# Antibody Fv mutations against a Cro/C1-type helix-turn-helix protein

The target is a Cro/C1-type helix-turn-helix DNA-binding protein from Actinocrispum wychmicini.

Target sequence: MLLLCHAVRMEMRDLQARIAENIKVLLAITGIRTQAALARGLGWEAAKITRLLQGKQEWTLSDIVTVGEAFRLDDPFLLTRPVTEVVGAIAPVATVNRQVTEADTRQ

Starting Fv, with heavy (HC) and light (LC) chains each numbered sequentially: VH: QVQLQQSGGGSVKPGGSLKLSCSASGFTFKHYVISWVRQTPEKRLEWVASMWYPGWITYPDTVKGRFTISRDTVKNIVYLQMSSLRSEDTAMYYCVRIGWSGSYWGQGTTVTVSS VL: DVLLTQTPLSLPVSLGEQASISCRSSQSLLDGDGDNYLEWYLQKPGQSPKLLIYKASNRASGVPDRFSGSGSGTDFTLKISRVEAEDLGIYYCFQDLHEVPTFGGGTKLEIK

In silico complex, binder last:
């Protein structure tokens, strides 16, 4: 019971931080690499990307859909899931990059 | 294993056209930035096109309006359509998936533009 | 466009010596995350370019630790502590932080 209770407890702040971390991982994997490049690709101001990734602005549902569609995720709300599921959607099974995943999940 | 296999290229006169192809194996283009990079006879490297998805394409001014990057996600092929070719477009053309966990370059395709 | 100026254009060295290559950018390569986005590539004779260094100082997978990158903002350096025969070729710096990706003009590392 205690392990199950811990597994379902997720604060909104933690969810917002997870979205940001998953996007940082996707930048590294897909070759976009920079916040400036992401902003240009979305047609957003670079400052908006920076605030969202720093947690100084909350991700809206529209933001999540826009970014998820740009990365061509079948479900944009994968961005709210554990990083291993996001990476698995891009690079299934035999090509998961362990080094990128560990760095992004531990910082 | 990630591989990029190129085809197309050849010799044309100024004003001519060519279409280059880049076939991927070991990954699909859907999620990745794919680029075309050329190397001149003087060994200068020049970026000539990038595509993340159809709404995100970048060209330098030197080729804008003359070169078009496109893709077929079913066949997993990226194309570079080149038109109004000039002698300064003579180069080895590479398709590229640049990434920090691995940088993947096609084998290169020569384009020669001369009278 | 961002101009990357490499010096020297040609760098003759003896095997076992240190080599140092400079790349100066016409605009800052600092992104909103606080990192500098400058890459180094090596093109050996008859091969396509291969990534050596990313984000100014991080070695790509399989790159020996005799290669090191440093710098920030507009000034960057690649160092090779002990040059080996396999290190010969043309070194390019590269940026794609700004809208149009650009390469430096190249530095040919060759034996004296």
């Amino acid at each position: 019971m205690l392990l199950l209770c811990h597994a379902v407890r997720m604060e909104m702040r933690d969810l917002q931080a997870r979205i940001a971390e998953n996007i940082k991982v996707l930048l590294a994997i897909t070759g976009i690499r920079t916040q400036a490049a992401l902003a240009r690709g979305l047609g957003w101001e670079a400052a908006k990307i920076t605030r969202l990734l720093q947690g100084k602005q909350e991700w809206t549902l529209s933001d999540i859909v826009t970014v998820g569609e740009a990365f061509r995720l079948d479900d944009p709300f994968l961005l709210t899931r554990p990083v291993t599921e996001v990476v698995g959607a891009i690079a299934p099974v035999a090509t998961v990059n362990r080094q990128v995943t560990e760095a992004d999940t531990r910082q | 294993q990630v591989q990029l296999q190129q085809s197309g290229g050849g010799s044309v006169k100024p004003g001519g056209s060519l279409k280059l192809s880049c076939s991927a194996s070991g990954f699909t283009f859907k999620h990745y930035v794919i680029s075309w990079v050329r190397q001149t006879p003087e060994k200068r490297l020049e970026w000539v096109a990038s595509m993340w998805y159809p709404g995100w394409i970048t060209y330098p001014d030197t080729v804008k309006g003359r070169f078009t990057i496109s893709r077929d996600t079913v066949k997993n092929i990226v194309y570079l359509q080149m038109s109004s070719l000039r002698s300064e477009d003579t180069a080895m053309y590479y398709c590229v998936r640049i990434g920090w966990s691995g940088s993947y370059w096609g084998q290169g395709t020569t384009v020669t533009v001369s009278s | 466009d961002v101009l990357l100026t490499q010096t020297p254009l040609s760098l003759p060295v003896s095997l076992g010596e240190q080599a140092s290559i400079s790349c100066r950018s016409s605009q800052s390569l600092l992104d909103g995350d606080g990192d500098n986005y400058l890459e180094w590539y090596l093109q050996k004779p008859g091969q396509s370019p291969k990534l050596l260094i990313y984000k100014a100082s991080n070695r790509a997978s399989g790159v020996p630790d005799r290669f090191s990158g440093s710098g920030s903002g507009t000034d960057f350096t690649l160092k090779i502590s002990r040059v080996e025969a396999e290190d010969l070729g043309i070194y390019y710096c590269f940026q794609d932080l700004h809208e149009v990706p650009t390469f430096g003009g190249g530095t040919k590392l060759e034996i004296k």

All structures and binding outcomes here are computed predictions, not measurements.

## Step 1: LC Y to R at position 37, E to L at 39, H to N at 98

Predicted affinity falls sharply relative to the starting design, the initial reference. There, CDR-L1 residues Y37 and E39 respectively pack against target T34 and form a salt bridge with target R33, while the H98 backbone in CDR-L3 hydrogen-bonds to target R40. The variant cannot be placed reliably. Removing an acid and adding a base near target R33 plausibly contributes.

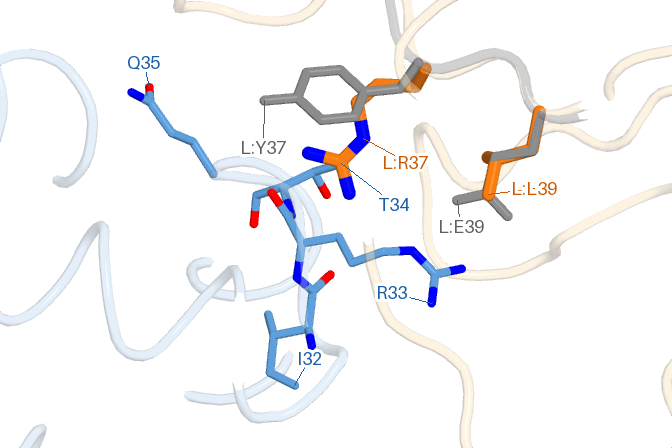
LC Y to R at 37 and E to L at 39, overlaid on the reference pose near target R33 and T34 (old side chains gray, new orange, target blue). Each close-up shows one of several predicted models, with close polar atoms joined by dashes; the text goes by what most predictions agree on, which may be fewer bonds.

## Step 2: HC Y to F at position 53; LC D to T at position 33

Predicted affinity is essentially unchanged, and the reference stays. In CDR-H2, F53 keeps the tyrosine's packing on target R72 but trades target A70 for G41. LC T33 reaches target T50, whereas the aspartate only grazed target Q35. HC W56 and T58 gain hydrogen bonds, perhaps offsetting those lost by LC D31.

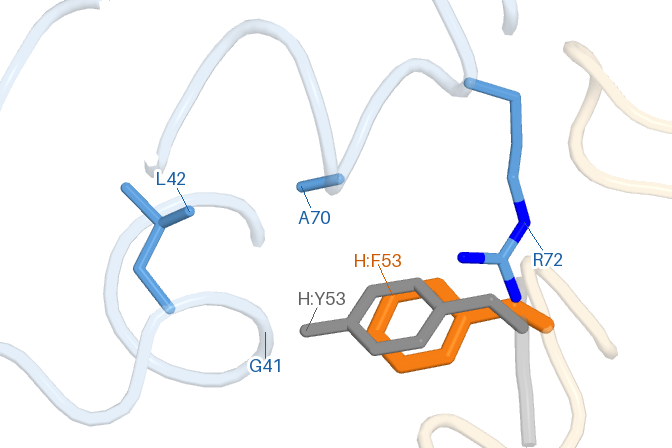
HC Y to F at 53, with target G41, A70 and R72.

## Step 3: HC S to D at position 101; LC D to R at position 96, L to S at 97

A large decrease in predicted affinity follows, with no dependable pose. In the reference CDR-L3, D96 pairs with target R33 and L97 packs against target T34; HC S101 hardly contacts the target. Reversing the charge opposite target R33 is a likely cause, although it is not tested alone.

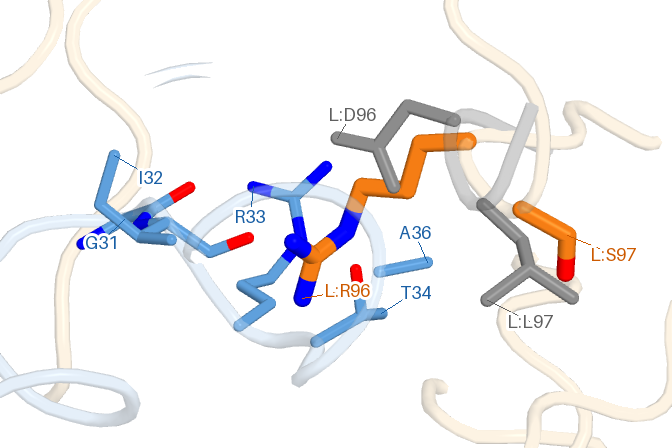
LC D to R at 96 and L to S at 97, overlaid on the reference pose near target R33 and T34.

## Step 4: HC H to R at position 31, Y to R at 53; LC D to Y at position 96

Predicted affinity decreases. In CDR-H1, R31 keeps the histidine's contact with target I90 but loses those with target F71 and R72. HC R53 gives up target A70 and hydrogen-bonds to the target E69 backbone. LC Y96 packs on target R33 and T34 without a salt bridge. The pose moves, and HC K30 loses its salt bridge to target D74. Added positive charge may suit this arginine-bearing surface poorly.

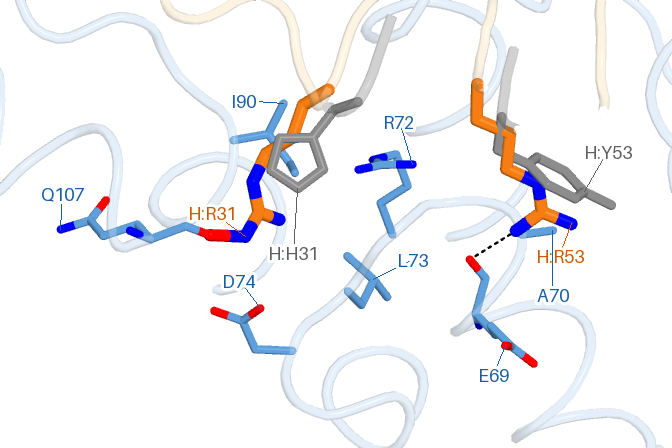
HC H to R at 31 and Y to R at 53, with target E69, R72 and I90.

## Step 5: HC V to L at position 33, Y to N at 53; LC Y to L at position 37

Here predicted affinity falls. HC L33 preserves the valine's backbone hydrogen bond with target T30, and LC L37 still touches target T34. HC N53 exchanges packing on target A70 and R72 for a hydrogen bond to the A70 backbone, while LC D31 loses its bonds to target Q35 and A36. Removing two aromatic rings may cost more packing than new polar contacts repay.

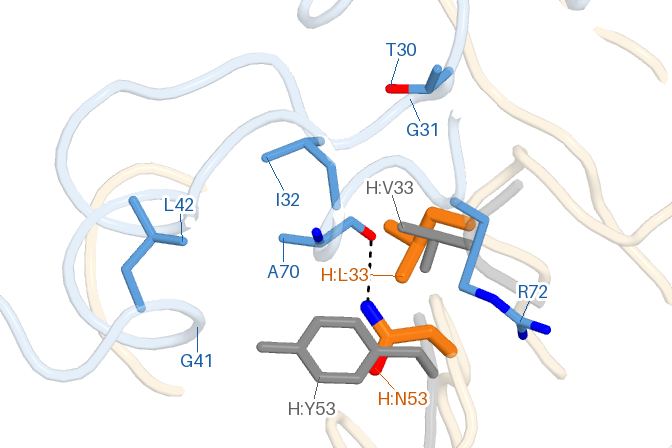
HC V to L at 33 and Y to N at 53, with target T30, I32 and A70.

## Step 6: HC H to Y at position 31, Y to P at 53

Predicted affinity rises, making this variant the reference. HC Y31 retains packing on target R72 and I90 but loses the histidine's hydrogen bond to the target F71 backbone. HC P53 replaces ring packing with a backbone hydrogen bond to target R72. As the pose adjusts, HC P54 meets target A70 and HC W56 meets target L42, while HC W52 loses target L38, A70 and F71. Proline may favorably constrain CDR-H2, but the two mutations cannot be credited separately.

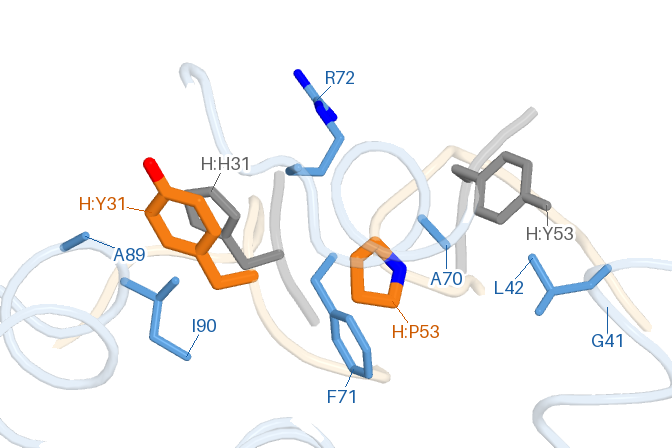
HC H to Y at 31 and Y to P at 53, with target F71, R72 and I90.

## Step 7: HC F to L at position 29, K to S at 30, W to H at 52

These mutations increase predicted affinity and are carried into a new reference. In CDR-H1, S30 hydrogen-bonds to target R72, where lysine had placed a like charge, which probably relieves repulsion. The smaller HC H52 keeps target I32 but releases target A37. With the pose shifted, HC P53 packs on target I32 and R72 and loses its hydrogen bond. Neither residue at HC 29 makes steady target contact.

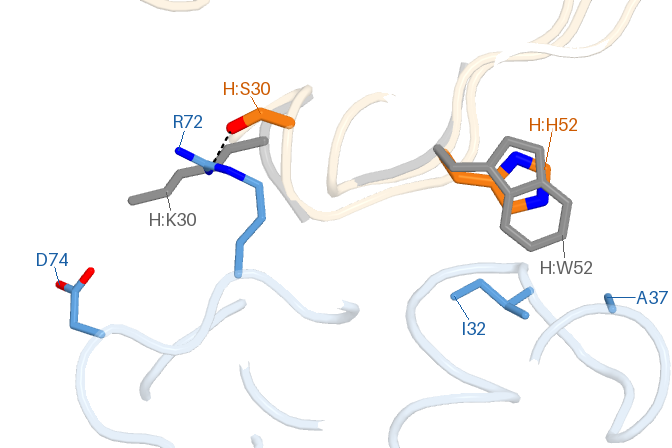
HC K to S at 30 and W to H at 52, with target I32 and R72.

## Step 8: HC V to L at position 33; LC D to Y at position 96

Predicted affinity falls steeply. HC L33 loses the backbone hydrogen bond to target T30 and moves from target I32 toward R33, while HC Y32 leaves target I29 and T30. LC Y96 again replaces a salt bridge with packing. Leucine kept the backbone bond in step 5, so its size alone does not explain the displacement.

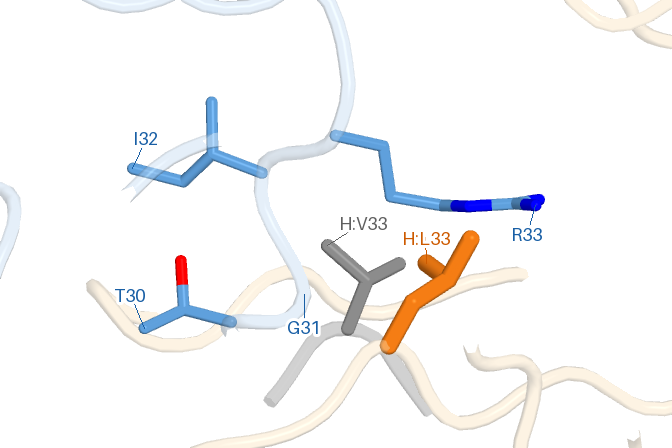
HC V to L at 33, with target T30, G31, I32 and R33.

## Step 9: HC Y to N at position 31, W to N at 56

The result is a large fall in predicted affinity and no trustworthy pose. In the reference, HC Y31 covers target R72 and I90, and W56 in CDR-H2 covers target G41, L42 and A70. Small, polar asparagines probably cannot replace these broad aromatic surfaces.

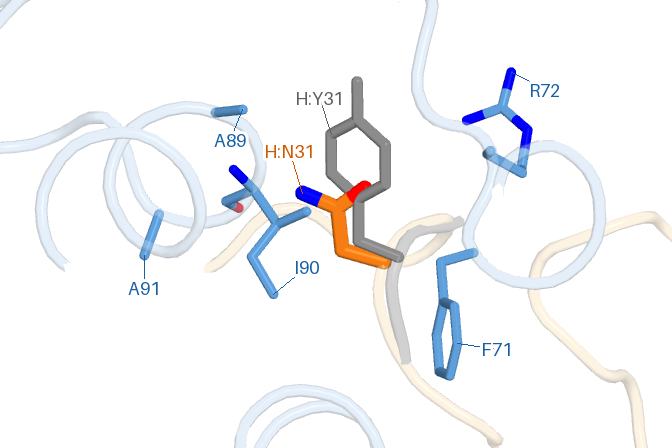
HC Y to N at 31, overlaid on the reference pose near target R72 and I90.

## Step 10: HC P to S at position 54; LC D to F at position 33

Predicted affinity decreases markedly. HC S54 touches target A70 as proline did, and LC F33 packs on target Q35, T50 and Q54, well beyond the aspartate's reach. However, the pose shifts, separating HC P53 from target I32 and HC W56 from target L42 and A70. The new peripheral packing apparently does not compensate.

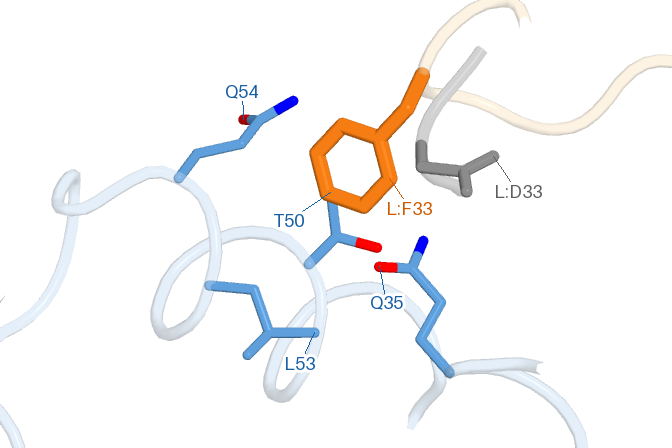
LC D to F at 33, with target Q35, T50 and Q54.

## Step 11: HC V to Y at position 33; LC D to S at position 31, H to E at 98

Predicted affinity falls far below the reference. The bulky HC Y33 loses the target T30 backbone bond and I32 packing, in a shift resembling step 8. In CDR-L1, S31 keeps none of the aspartate's contacts with target T34, Q35 and A36. LC E98, like the histidine, only brushes target R40, so its charge seems to add little.

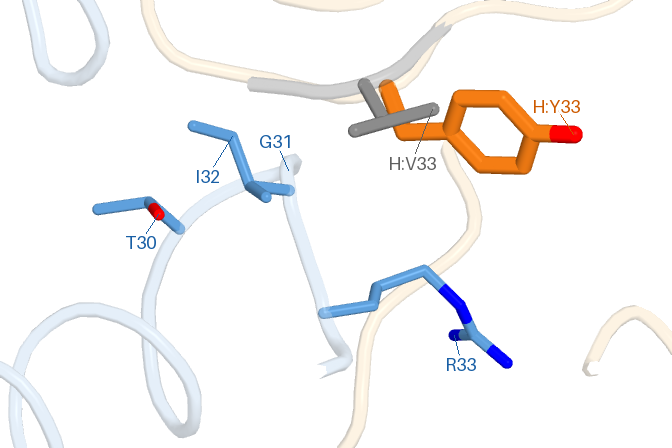
HC V to Y at 33, with target T30, G31, I32 and R33.

## Step 12: HC I to Q at position 98; LC D to H at position 96, H to Q at 98

This combination brings a steep decrease in predicted affinity. In CDR-H3, Q98 keeps the isoleucine's packing on target R33 and adds a hydrogen bond, but LC H96 merely packs where aspartate formed a salt bridge. LC 98 remains marginal, and the pose moves. A neutral hydrogen bond may be a poor substitute for charge pairing here.

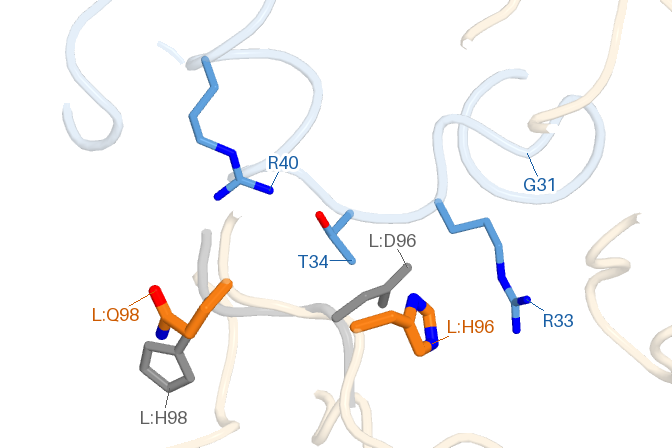
LC D to H at 96 and H to Q at 98, with target R33 and R40.

## Step 13: HC Y to D at position 31, W to S at 100; LC D to N at position 96

Predicted affinity falls heavily, and the pose is unresolved. The mutations remove the HC Y31 ring from target R72 and I90, the CDR-H3 tryptophan from target A28 and R33, and the LC D96 charge. Target R33 thus loses both a packing partner and a counter-charge, which probably contributes.

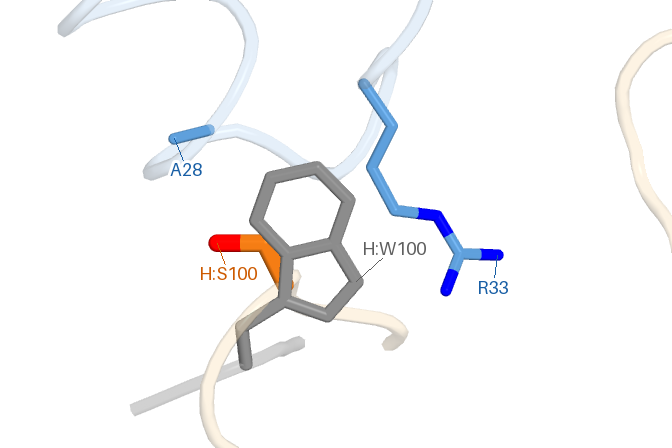
HC W to S at 100, overlaid on the reference pose near target A28 and R33.

## Step 14: HC W to T at position 56; LC D to S at position 31

A sharp fall in predicted affinity results, without a reliable model of the complex. Threonine is probably too small to span target G41, L42 and A70 as tryptophan does. Serine lacks the carboxylate suited to bonding with the target Q35 and A36 backbone at the start of a helix.

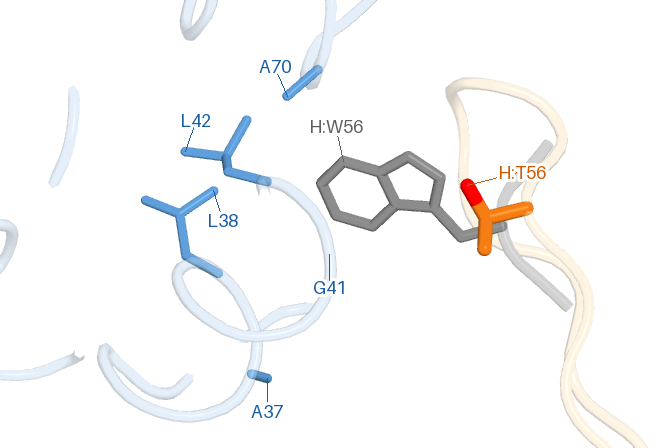
HC W to T at 56, overlaid on the reference pose near target G41, L42 and A70.

## Step 15: HC P to V at position 53; LC D to H at position 33, D to Q at 96

Predicted affinity decreases greatly, and no credible pose emerges. In the reference, HC P53 packs on target I32 and R72, LC D33 scarcely reaches the target, and LC D96 pairs with target R33. A looser CDR-H2 and the missing salt bridge could both matter.

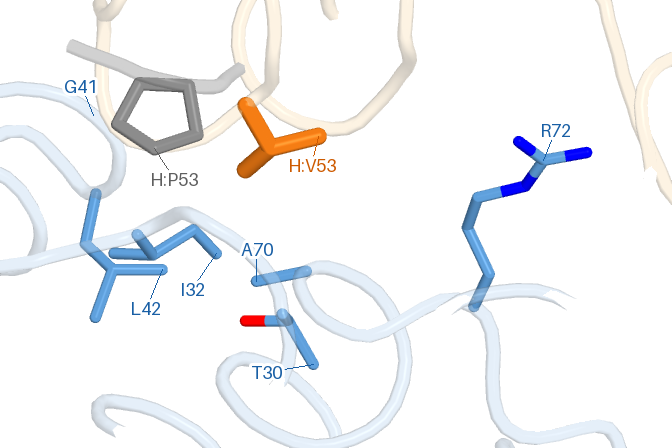
HC P to V at 53, with target I32, A70 and R72.

## Final design and target preferences

The best design is the step 7 reference, with HC L29, S30, Y31, H52 and P53 and an unchanged LC. Its predicted affinity is far above the start, and its interface is modelled with confidence.

Final sequence: VH: QVQLQQSGGGSVKPGGSLKLSCSASGFTLSYYVISWVRQTPEKRLEWVASMHPPGWITYPDTVKGRFTISRDTVKNIVYLQMSSLRSEDTAMYYCVRIGWSGSYWGQGTTVTVSS VL: DVLLTQTPLSLPVSLGEQASISCRSSQSLLDGDGDNYLEWYLQKPGQSPKLLIYKASNRASGVPDRFSGSGSGTDFTLKISRVEAEDLGIYYCFQDLHEVPTFGGGTKLEIK

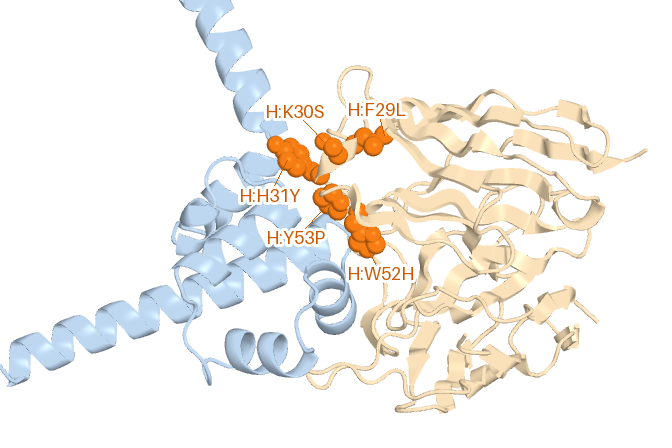
The final complex, with target pale blue, binder pale orange and mutated side chains as orange spheres.

Because mutations always come in groups, preferences at single positions are inferences. Around target R33, the predictions favor acids at LC 39 and 96, with hydrophobic packing from HC I98 and W100. Every variant replacing LC D96 has lower predicted affinity. Near target R72, they favor a small neutral hydrogen-bonding residue at HC 30, tyrosine at HC 31 and proline at HC 53.

The models also favor a compact valine at HC 33 beside target T30 to I32, and a large aromatic at HC 56 over target G41, L42 and A70. Histidine suffices at HC 52, while LC D31, Y37 and L97 cover target T34 to A36. The changes to avoid are positive charge near target R33 or R72, small polar replacements for HC Y31, W56 or W100, and added bulk that displaces the heavy-chain loops.